# Nanobody edits against a VOC family protein

The target is a VOC family protein from Paenibacillaceae; the sequence shown may be one domain of it.

Target sequence: MATNPTGKTIPIFPCRSIDEQVEFYQALGFELTYRQARPNVYACVRHRITELHFFVLKQLEPSASYSMCYVSVPDVDDVYREFRERLKKACGKIPVKGFPRITKLNDLVEDRRFNLVDPAGNYLIIGQRHAVPKSIAGGPNEAERPTKFAVAYETAYKLTYGKEDHAQAARVLDLVLGKSAEASAPLRYKAFVLRADIAVSMDDPQLAKRYIGEAERLPLSAEEREEASAAADRLEELKSSWA

Starting nanobody, numbered sequentially along the chain: DVQLVESGGGLVQAGGSLRLSCAASGFDVVSHAIYWGRQAPGKGREWVSGIGGILGFTAYASSVKGRFTISRDNAKNTLYLQMNNLKPEDTALYYCVKPRNYDSETEGYLHEDDYWGQGTQVTVSS

The two are predicted to dock like this:
């Protein structure tokens, strides 16, 4: 059996300011390996997860960017922890909206991933593939059926963190939030946190604040808090985004 | 080590043409900016032309624009300067220059600690 030669892709992304891009990636632990000023402004940065190049596009609007790449990594949790720690150190808080931002680390069917969105609006989708795709079927017993609330939550979760389709995620989740009495307390908590997250992403801080309040008013036992610990961590991140 | 070896200079009458070459080693001309500079007798060093790395953009000093053409042969790792319609004021020692890896617009161009070749003399008679 012959070993296949491996190719290496180095993304070349646009930005409005090379200095702004270089400062951002250096803060994340990338090494600047090359910068030229003439005849055009261009820079190269390197990290254990990828190499990136940048060029200037003066008319670039970050919110209209289509530029993205998927970075497959062997330990996405390690990268996520590193980037969050570095962003908090550099910015005083972890940016959850705008340019730049880092999204929540999510465990999806095909992989575990997060997005890093840089100042120019370029997406680094950083993920770790599962050896076996995860099933969305729940419960310890195949005879159990998920509730409408649980299905809506899972659907909105995937729309929010997998596709960043916040408007559709909100519509799906809103269908069930008024009927939350039949959902377990940790599931209701997770749903309120998710809805607040969606509201932040859609630039609706009043609605985000309302759902943060709903989540905080839910009495959870110690066991229930453990079950919802990822959502509780996210809630604290959302609260800190208003400094 | 970075090495830059210029050739192709000589004596030429005004209106004539010359083609300079710069054989580069220690780096790839396809991936780094590289310049032609010149120094006329009794004058400071002048940036003449440059070609960028991967994207290959070119630029020229206003005094040579339209008459000089920078190019490269990536397979031979060689930079060229085609000089047409030469004038007596083009008389100078011409250098191939590789800027340091961390060039900045605010620090100007053509620094003494850039990588410089030995130069090739171009003399344009009237």
């Amino acid at each position: 059996m012959a070993t296949n030669p491996t190719g290496k892709t180095i993304p070349i992304f646009p930005c409005r300011s090379i200095d702004e891009q270089v400062e951002f990636y250096q803060a994340l632990g990338f090494e600047l390996t090359y910068r030229q000023a003439r005849p055009n402004v261009y820079a190269c940065v390197r990290h254990r997860i990828t190499e990136l190049h940048f060029f200037v596009l003066k008319q670039l609007e970050p919110s209209a960017s289509y530029s993205m790449c998927y970075v497959s990594v062997p330990d996405v949790d390690d990268v996520y922890r590193e980037f969050r720690e570095r962003l908090k150190k550099a910015c005083g808080k972890i940016p959850v909206k705008g340019f730049p931002r880092i999204t929540k680390l999510n465990d999806l069917v095909e992989d575990r991933r997060f997005n890093l969105v840089d100042p120019a609006g370029n997406y680094l989708i950083i993920g770790q593939r599962h050896a076996v795709p995860k099933s969305i079927a729940g419960g310890p017993n195949e005879a159990e059926r998920p509730t409408k609330f649980a299905v809506a939550y899972e659907t909105a979760y995937k729309l929010t963190y997998g596709k960043e389709d916040h408007a559709q995620a909100a519509r799906v989740l809103d269908l069930v939030l008024g009927k939350s009495a039949e959902a377990s307390a940790p599931l209701r908590y997770k749903a309120f946190v998710l809805r607040a997250d969606i509201a932040v992403s859609m630039d609706d801080p009043q609605l985000a604040k309302r759902y943060i309040g709903e989540a905080e008013r839910l009495p959870l036992s110690a066991e229930e808090r453990e079950e919802a610990s990822a959502a509780a961590d996210r809630l604290e991140e959302l609260k800190s985004s208003w400094a | 080590d970075v090495q830059l070896v210029e050739s192709g200079g000589g004596l030429v009458q005004a209106g004539g043409s010359l083609r300079l070459s710069c054989a580069a080693s220690g780096f790839d001309v396809v991936s780094h900016a590289i310049y032609w500079g010149r120094q006329a007798p009794g004058k400071g060093r002048e940036w003449v032309s440059g070609i960028g790395g991967i994207l290959g953009f070119t630029a020229y000093a206003s005094s040579v624009k339209g008459r000089f053409t920078i190019s490269r042969d990536n397979a031979k790792n060689t930079l060229y300067l085609q000089m047409n319609n030469l004038k007596p004021e083009d008389t100078a020692l011409y250098y191939c220059v590789k800027p340091r890896n961390y060039d900045s617009e605010t620090e100007g161009y053509l620094h003494e600690d850039d990588y410089w070749g030995q130069g090739t003399q171009v003399t344009v008679s009237s």

Every structure and binding effect described here is a computed prediction, and nothing has been measured in a laboratory.

## 1. G52H, L55I, F57N

This mutant makes three edits in CDR2: G52H, L55I and F57N. Predicted affinity falls sharply, and the baseline stays as it was. In the baseline, binder Gly52 lies close to target Gln36, Pro39 and Asn40 with only slight contact. Leu55 packs against target Tyr42 and Phe55, and Phe57 against target Asn40. The mutant's pose is too uncertain to show what replaces these contacts. One possible reason is size: histidine is far bulkier than glycine and may not fit so close to the target. The three edits came together, so none can be blamed alone.

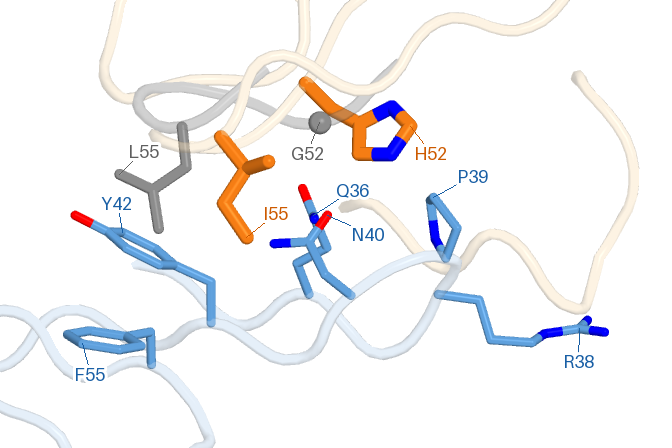
Binder edits G52H and L55I near target residues Gln36, Arg38, Pro39, Asn40, Tyr42 and Phe55, with the old side chains in gray, the new ones in orange and the target's residues in blue. Here and below, any dashes link polar atoms that lie close in one sampled model; only those that persist from model to model count as bonds in the text.

## 2. H32A

A single edit in CDR1, H32A, swaps histidine for alanine. The mutant underperforms the baseline in silico, by a plain margin, and is not carried forward. Binder His32 packs against target Tyr34, placing one ring-bearing side chain beside another. Alanine offers only a methyl group, so the likely cost is lost contact surface and lost aromatic character. The model gives no dependable placement for the mutant, so this rests on what the histidine was doing before.

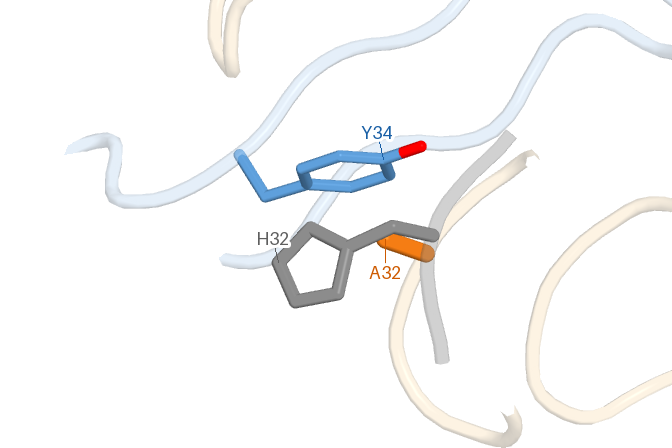
Binder edit H32A beside target Tyr34.

## 3. Y35R

Also in CDR1, the edit Y35R replaces a tyrosine with an arginine. Predicted affinity drops by a large margin, so Tyr35 stays. In the baseline, this tyrosine packs against target Arg38. The edit brings a positively charged side chain to a spot already facing a positive charge, and repulsion between the two is a reasonable explanation. The mutant's own contacts can't be read with confidence.

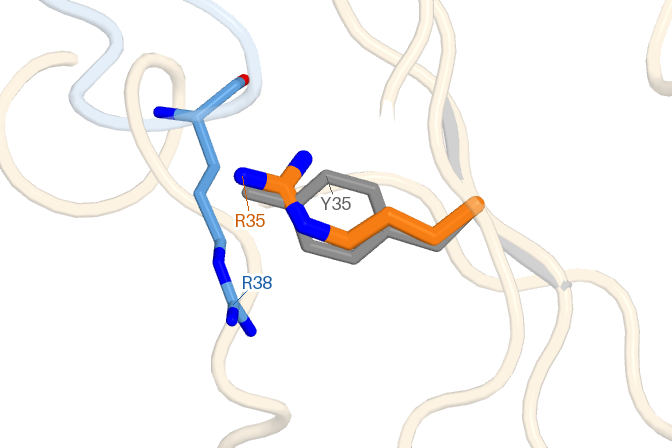
Binder edit Y35R near target Arg38, with the mutant laid onto the earlier design's pose.

## 4. Y109E

The edit Y109E, in CDR3, puts a glutamate where a tyrosine stood. The result is again a large fall in predicted affinity, and the baseline is kept. Binder Tyr109 also packs against target Arg38. A negative charge might look like a natural partner for arginine, yet the mutant does much worse. The inference is that the tyrosine's broad aromatic surface matters here and that charge alone doesn't replace it. The pose is uncertain, so whether the glutamate ever meets the arginine is unknown.

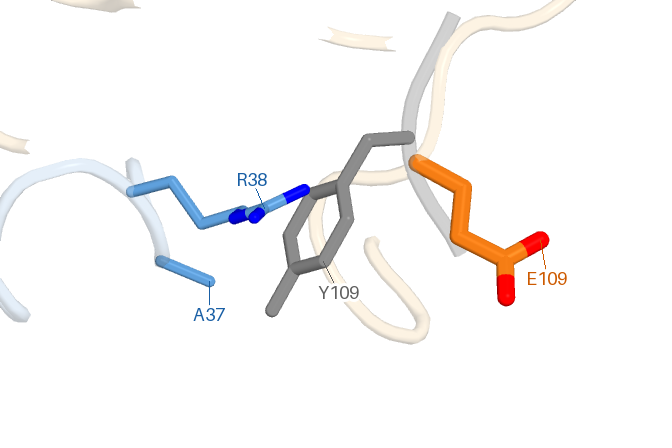
Binder edit Y109E near target residues Ala37 and Arg38.

## 5. G52Q, L55V, Y102M

Two edits in CDR2, G52Q and L55V, join one in CDR3, Y102M. Together they leave the mutant far behind the baseline in silico, and none is kept. Gly52 and Leu55 hold the places described in the first mutant. Binder Tyr102 packs against target Leu32 and Thr33, and its side chain hydrogen-bonds to the backbone of Leu32. Methionine is greasy but has no aromatic ring, which may weaken the packing. With no reliable pose and three simultaneous edits, the loss can't be assigned to any one of them.

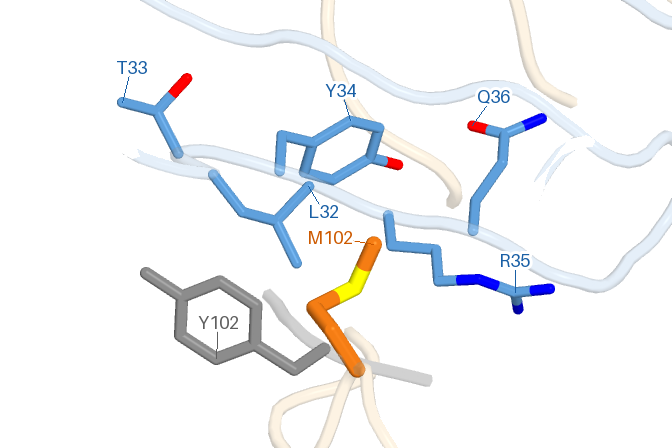
Binder edit Y102M near target residues Leu32, Thr33, Tyr34, Arg35 and Gln36, with the mutant laid onto the earlier design's pose.

## 6. I54F

One edit in CDR2, I54F, exchanges isoleucine for phenylalanine. Predicted affinity rises clearly, and the mutant becomes the new baseline. Before, binder Ile54 made only slight contact with target Ile12 and Tyr42. Phe54 packs against target Tyr42, Cys44 and His53. The larger, flat aromatic side chain probably suits this patch because it covers more of it and sits among other rings. As the only edit, I54F accounts for the predicted gain.

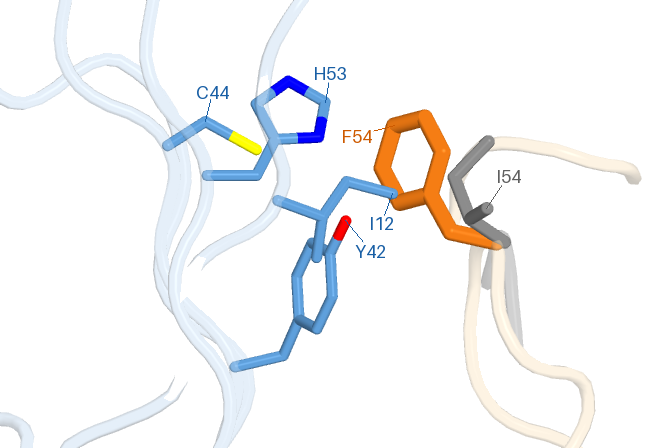
Binder edit I54F near target residues Ile12, Tyr42, Cys44 and His53.

## 7. F54L, L55I, T58S, Y109L

Three edits fall in CDR2 (F54L, L55I and T58S) and one in CDR3 (Y109L). This mutant underperforms in silico by a wide margin, so the baseline keeps Phe54 and its neighbors. Phe54 covers Tyr42, Cys44 and His53 of the target, Leu55 packs against Tyr42 and Phe55, Thr58 grazes Pro39, and Tyr109 lies against Arg38. Two of the edits trade an aromatic side chain for leucine, and losing both rings is a plausible cause. The contacts can't settle it, because the mutant isn't confidently placed.

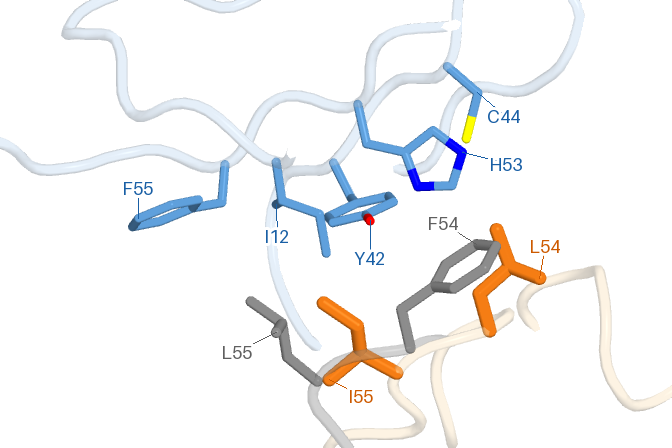
Binder edits F54L and L55I near target residues Ile12, Tyr42, Cys44, His53 and Phe55.

## 8. N101D

In CDR3, the edit N101D turns a neutral asparagine into a negatively charged aspartate. Predicted affinity is essentially unchanged, and the baseline stays. Binder Asn101 packs against target Tyr34 and shares a backbone-to-backbone hydrogen bond with target Arg35. In the mutant, Asp101 has no lasting contact with the target. Losing both interactions would normally lead one to expect a lower predicted affinity, so the contacts don't explain this result.

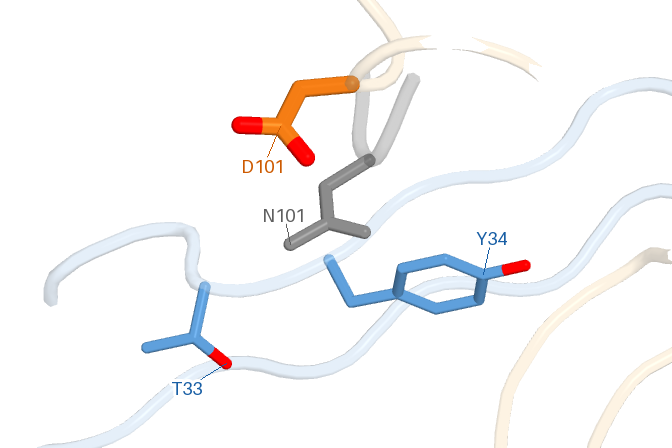
Binder edit N101D near target residues Thr33 and Tyr34.

## 9. G53K, L55V, T58S

This mutant combines three CDR2 edits: G53K, L55V and T58S. It falls far below the baseline in predicted affinity and is dropped. The backbone of binder Gly53 hydrogen-bonds to target Gln36, while Leu55 and Thr58 make the contacts already described. Lysine is long and charged where glycine has no side chain at all, so crowding is a fair guess. The pose is unclear, however, and the other two edits may share the blame.

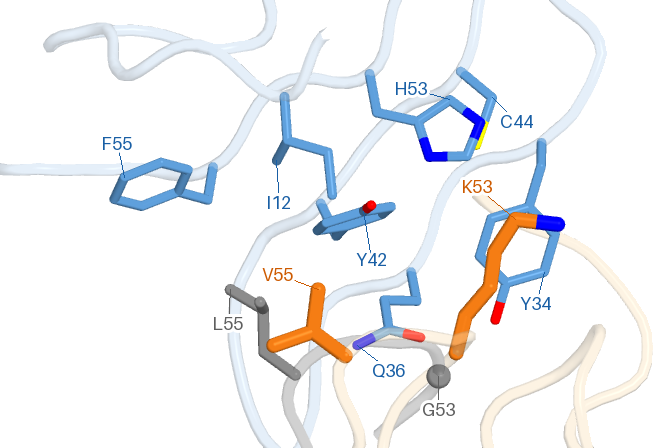
Binder edits G53K and L55V near target residues Ile12, Tyr34, Gln36, Tyr42, Cys44, His53 and Phe55.

## 10. R100P, Y102F, D103E

Three neighboring edits in CDR3 are made together: R100P, Y102F and D103E. The mutant outperforms the baseline in silico by a clear margin, and all three edits are carried forward. Position 100 has no steady target contact before or after. Phe102 keeps the packing Tyr102 had against target Leu32, Thr33 and Tyr34. The main change is at 103, where Glu103 keeps the backbone pairing with target Arg35 and adds side-chain hydrogen bonds to the backbone of Ala37 and Arg38, plus a salt bridge with Arg38. Glutamate carries the same charge as aspartate on a longer side chain, which may help it reach that arginine. The gain still belongs to the three edits as a group.

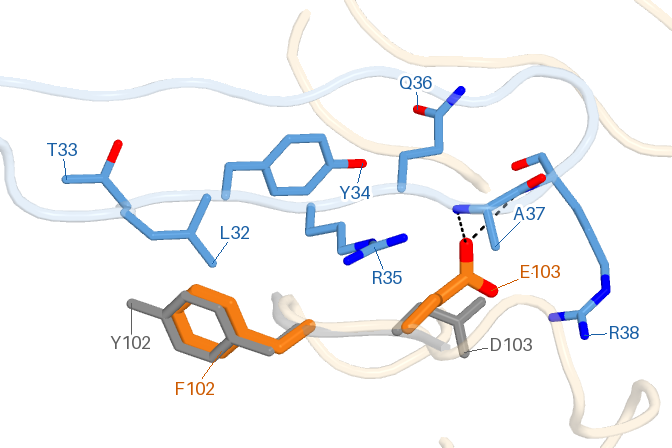
Binder edits D103E and Y102F near target residues Leu32, Thr33, Tyr34, Arg35, Gln36, Ala37 and Arg38.

## 11. G50I, E103L, E105K, E107Q

One CDR2 edit, G50I, accompanies three in CDR3: E103L, E105K and E107Q. Predicted affinity falls steeply, and the baseline is retained. Binder Gly50 sits lightly against target Pro39. Glu103 bonds with Arg38, Glu105 packs against Val41, and the backbone of Glu107 hydrogen-bonds to Arg38. The edits strip negative charge from a region facing a target arginine, which probably hurts. Glu105 also lies near target Asp19, a like charge, but swapping it for lysine in this company brings no rescue. The mutant's pose is unreliable, so the separate effects stay hidden.

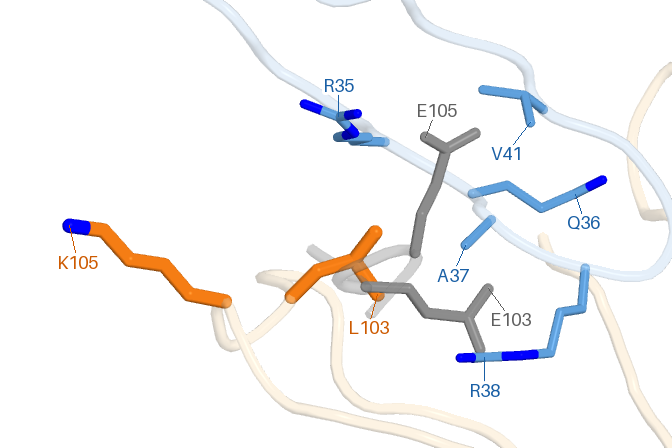
Binder edits E103L and E105K near target residues Arg35, Gln36, Ala37, Arg38 and Val41, with the mutant laid onto the earlier design's pose.

## 12. S31R, I34V, F57N, N101Q

The edits here span all three loops: S31R and I34V in CDR1, F57N in CDR2 and N101Q in CDR3. Predicted affinity rises plainly, and the mutant becomes the baseline. Arg31 grazes target Tyr34 and Glu51, position 34 touches nothing steadily, and Asn57 still packs against target Asn40. The clearest change is at 101. Gln101 keeps the packing on Tyr34 and the backbone pairing with Arg35, and its side chain now packs against Thr33 and hydrogen-bonds to that residue's backbone. Glutamine's extra length over asparagine may allow this. Glu103 loses its packing on Gln36, and the credit can't be divided among the four edits.

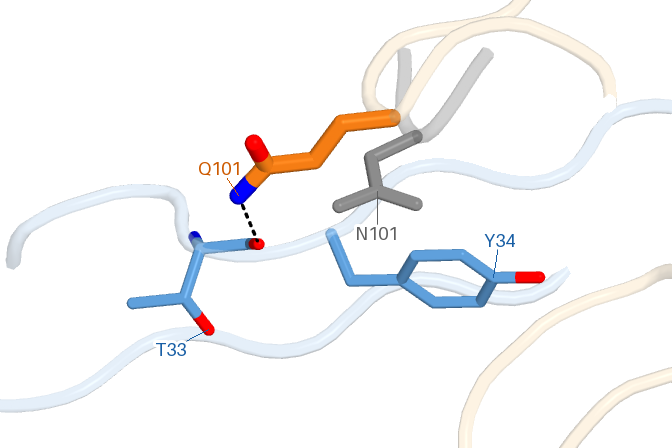
Binder edit N101Q near target residues Thr33 and Tyr34.

## 13. G50E, G53F, F54P, Q101F

Three CDR2 edits, G50E, G53F and F54P, are paired with Q101F in CDR3. The mutant does far worse than the baseline in silico and is set aside. Some contacts actually grow: Glu50 packs on target Pro39, and Phe53 packs against Tyr34, Tyr42 and His53 while its backbone hydrogen-bonds to Gln36 and Asn40. Elsewhere, Pro54 reaches only Tyr42, Phe101 loses the side-chain bond to Thr33, and Leu55 and Glu105 lose their packing. A likely factor is that proline lacks the aromatic ring phenylalanine brought to position 54. An added ring at 53 evidently doesn't make up for the whole set of changes.

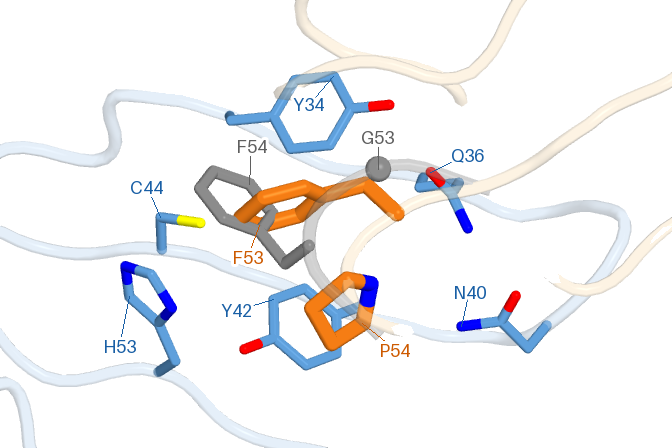
Binder edits G53F and F54P near target residues Tyr34, Gln36, Asn40, Tyr42, Cys44 and His53.

## 14. F54Y, S104N, G108S

This mutant carries F54Y in CDR2 with S104N and G108S in CDR3. Predicted affinity barely moves, so the baseline is left alone. Tyr54 packs against the same four target residues as Phe54: Tyr34, Tyr42, Cys44 and His53. Residues 104 and 108 make only glancing contact with the target in either version. Tyrosine keeps the aromatic ring, which fits the flat result.

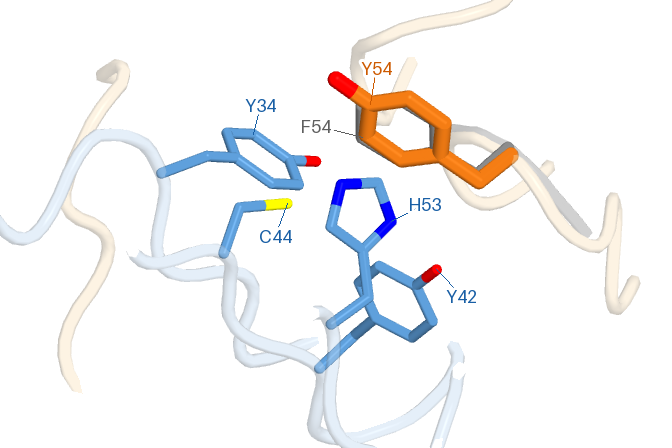
Binder edit F54Y near target residues Tyr34, Tyr42, Cys44 and His53.

## 15. F54L

The single CDR2 edit F54L puts leucine in place of phenylalanine. It causes a large drop in predicted affinity, and Phe54 remains. Leu54 packs only against target Tyr42, giving up Tyr34, Cys44 and His53. Changes also appear in CDR3: Glu103 loses its salt bridge with Arg38, and Glu107 its backbone hydrogen bond there, while Tyr109 gains a hydrogen bond to the same arginine. Leucine is greasy too, so the missing aromatic ring is the likelier problem. Here no other edit clouds the comparison.

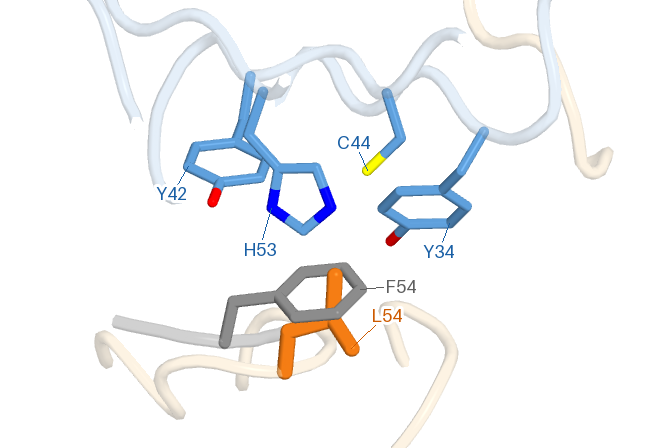
Binder edit F54L near target residues Tyr34, Tyr42, Cys44 and His53.

## 16. G52S, L55R, F102L, S104R

Two CDR2 edits, G52S and L55R, combine with two in CDR3, F102L and S104R. The mutant underperforms heavily in silico, and the baseline holds. Yet many direct contacts survive: Leu102 packs against the same Leu32, Thr33 and Tyr34, Arg55 still meets Tyr42, and Ser52 gains packing on Pro39. The losses include Gln101's packing on Tyr34, Glu103's salt bridge with Arg38 and Glu105's packing on Val41. Arg104 now sits near target Arg35, and those like charges may repel. Which edit does the most harm is unresolved.

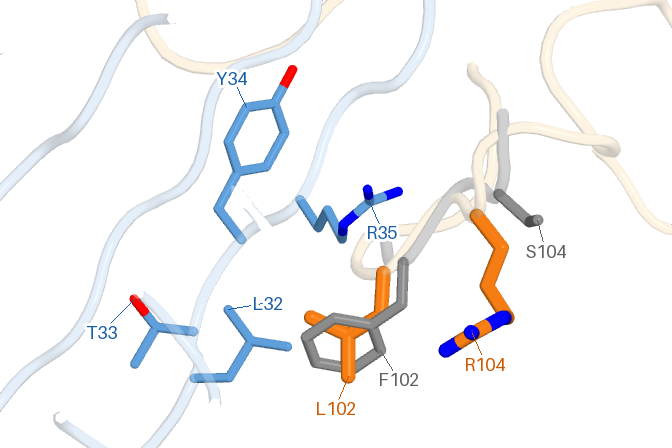
Binder edits F102L and S104R near target residues Leu32, Thr33, Tyr34 and Arg35.

## 17. H32Y, A33G, N57S

Two CDR1 edits, H32Y and A33G, come with N57S in CDR2. Predicted affinity falls far below the baseline, which stands. In that baseline, His32 packs on target Tyr34, Ala33 packs on Gln36 and hydrogen-bonds through its backbone to Tyr34, and Asn57 packs on Asn40. Tyrosine is aromatic but larger than histidine, so it may not fit the same space. That is tentative, since the pose is uncertain and three positions changed.

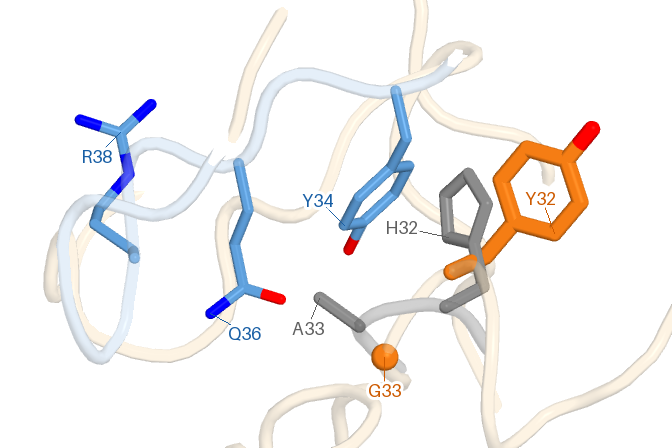
Binder edits A33G and H32Y near target residues Tyr34, Gln36 and Arg38, with the mutant laid onto the earlier design's pose.

## The final design

The best design is the baseline set by S31R, I34V, F57N and N101Q, which also carries I54F, R100P, Y102F and D103E. It outperforms the starting nanobody in silico by a large margin, though its modelled interface earns only moderate confidence.

Final nanobody: DVQLVESGGGLVQAGGSLRLSCAASGFDVVRHAVYWGRQAPGKGREWVSGIGGFLGNTAYASSVKGRFTISRDNAKNTLYLQMNNLKPEDTALYYCVKPPQFESETEGYLHEDDYWGQGTQVTVSS

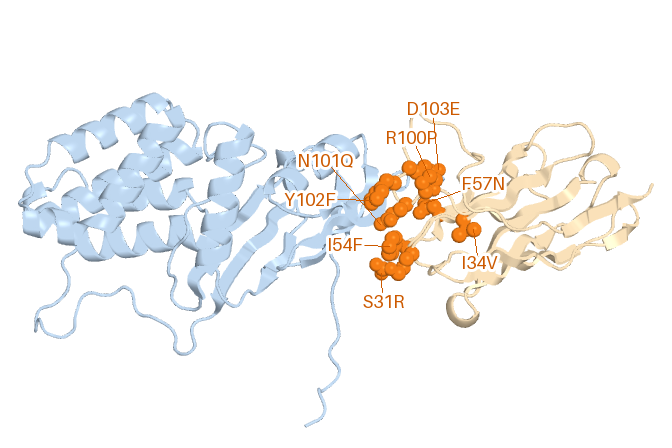
The whole final complex, with the target in pale blue, the binder in pale orange and the side chains that differ from the start as orange spheres.

## What this target wants from a binder

The predictions favor an aromatic side chain at binder position 54, facing target Tyr34, Tyr42, Cys44 and His53. This is the best-supported lesson: phenylalanine beats isoleucine and leucine in single edits, and tyrosine appears to serve equally well.

Around target Arg38, they favor keeping tyrosine at 35 and 109. Arginine at 35 and glutamate at 109 each lower predicted affinity sharply as single edits. A glutamate at 103 looks useful for pairing with that arginine, though it arrived alongside other edits.

At 32, histidine is preferred to alanine, and tyrosine did poorly in company. At 101, glutamine can bond to the backbone of Thr33, but its share of the gain is unproven, and aspartate was neutral in an earlier baseline. At 102, phenylalanine sits in the best design, while methionine and leucine appear only in mutants that fell.

More cautiously, the predictions favor leaving Gly50, Gly52, Gly53 and Leu55 alone. Every mutant that changed them did much worse, but always with other edits present. Asparagine at 57 shows why such caution matters: it appears in both a failing and a winning combination.

What to avoid, then, is extra positive charge near Arg35 and Arg38, loss of the ring at 54, and the assumption that more contacts mean stronger predicted binding.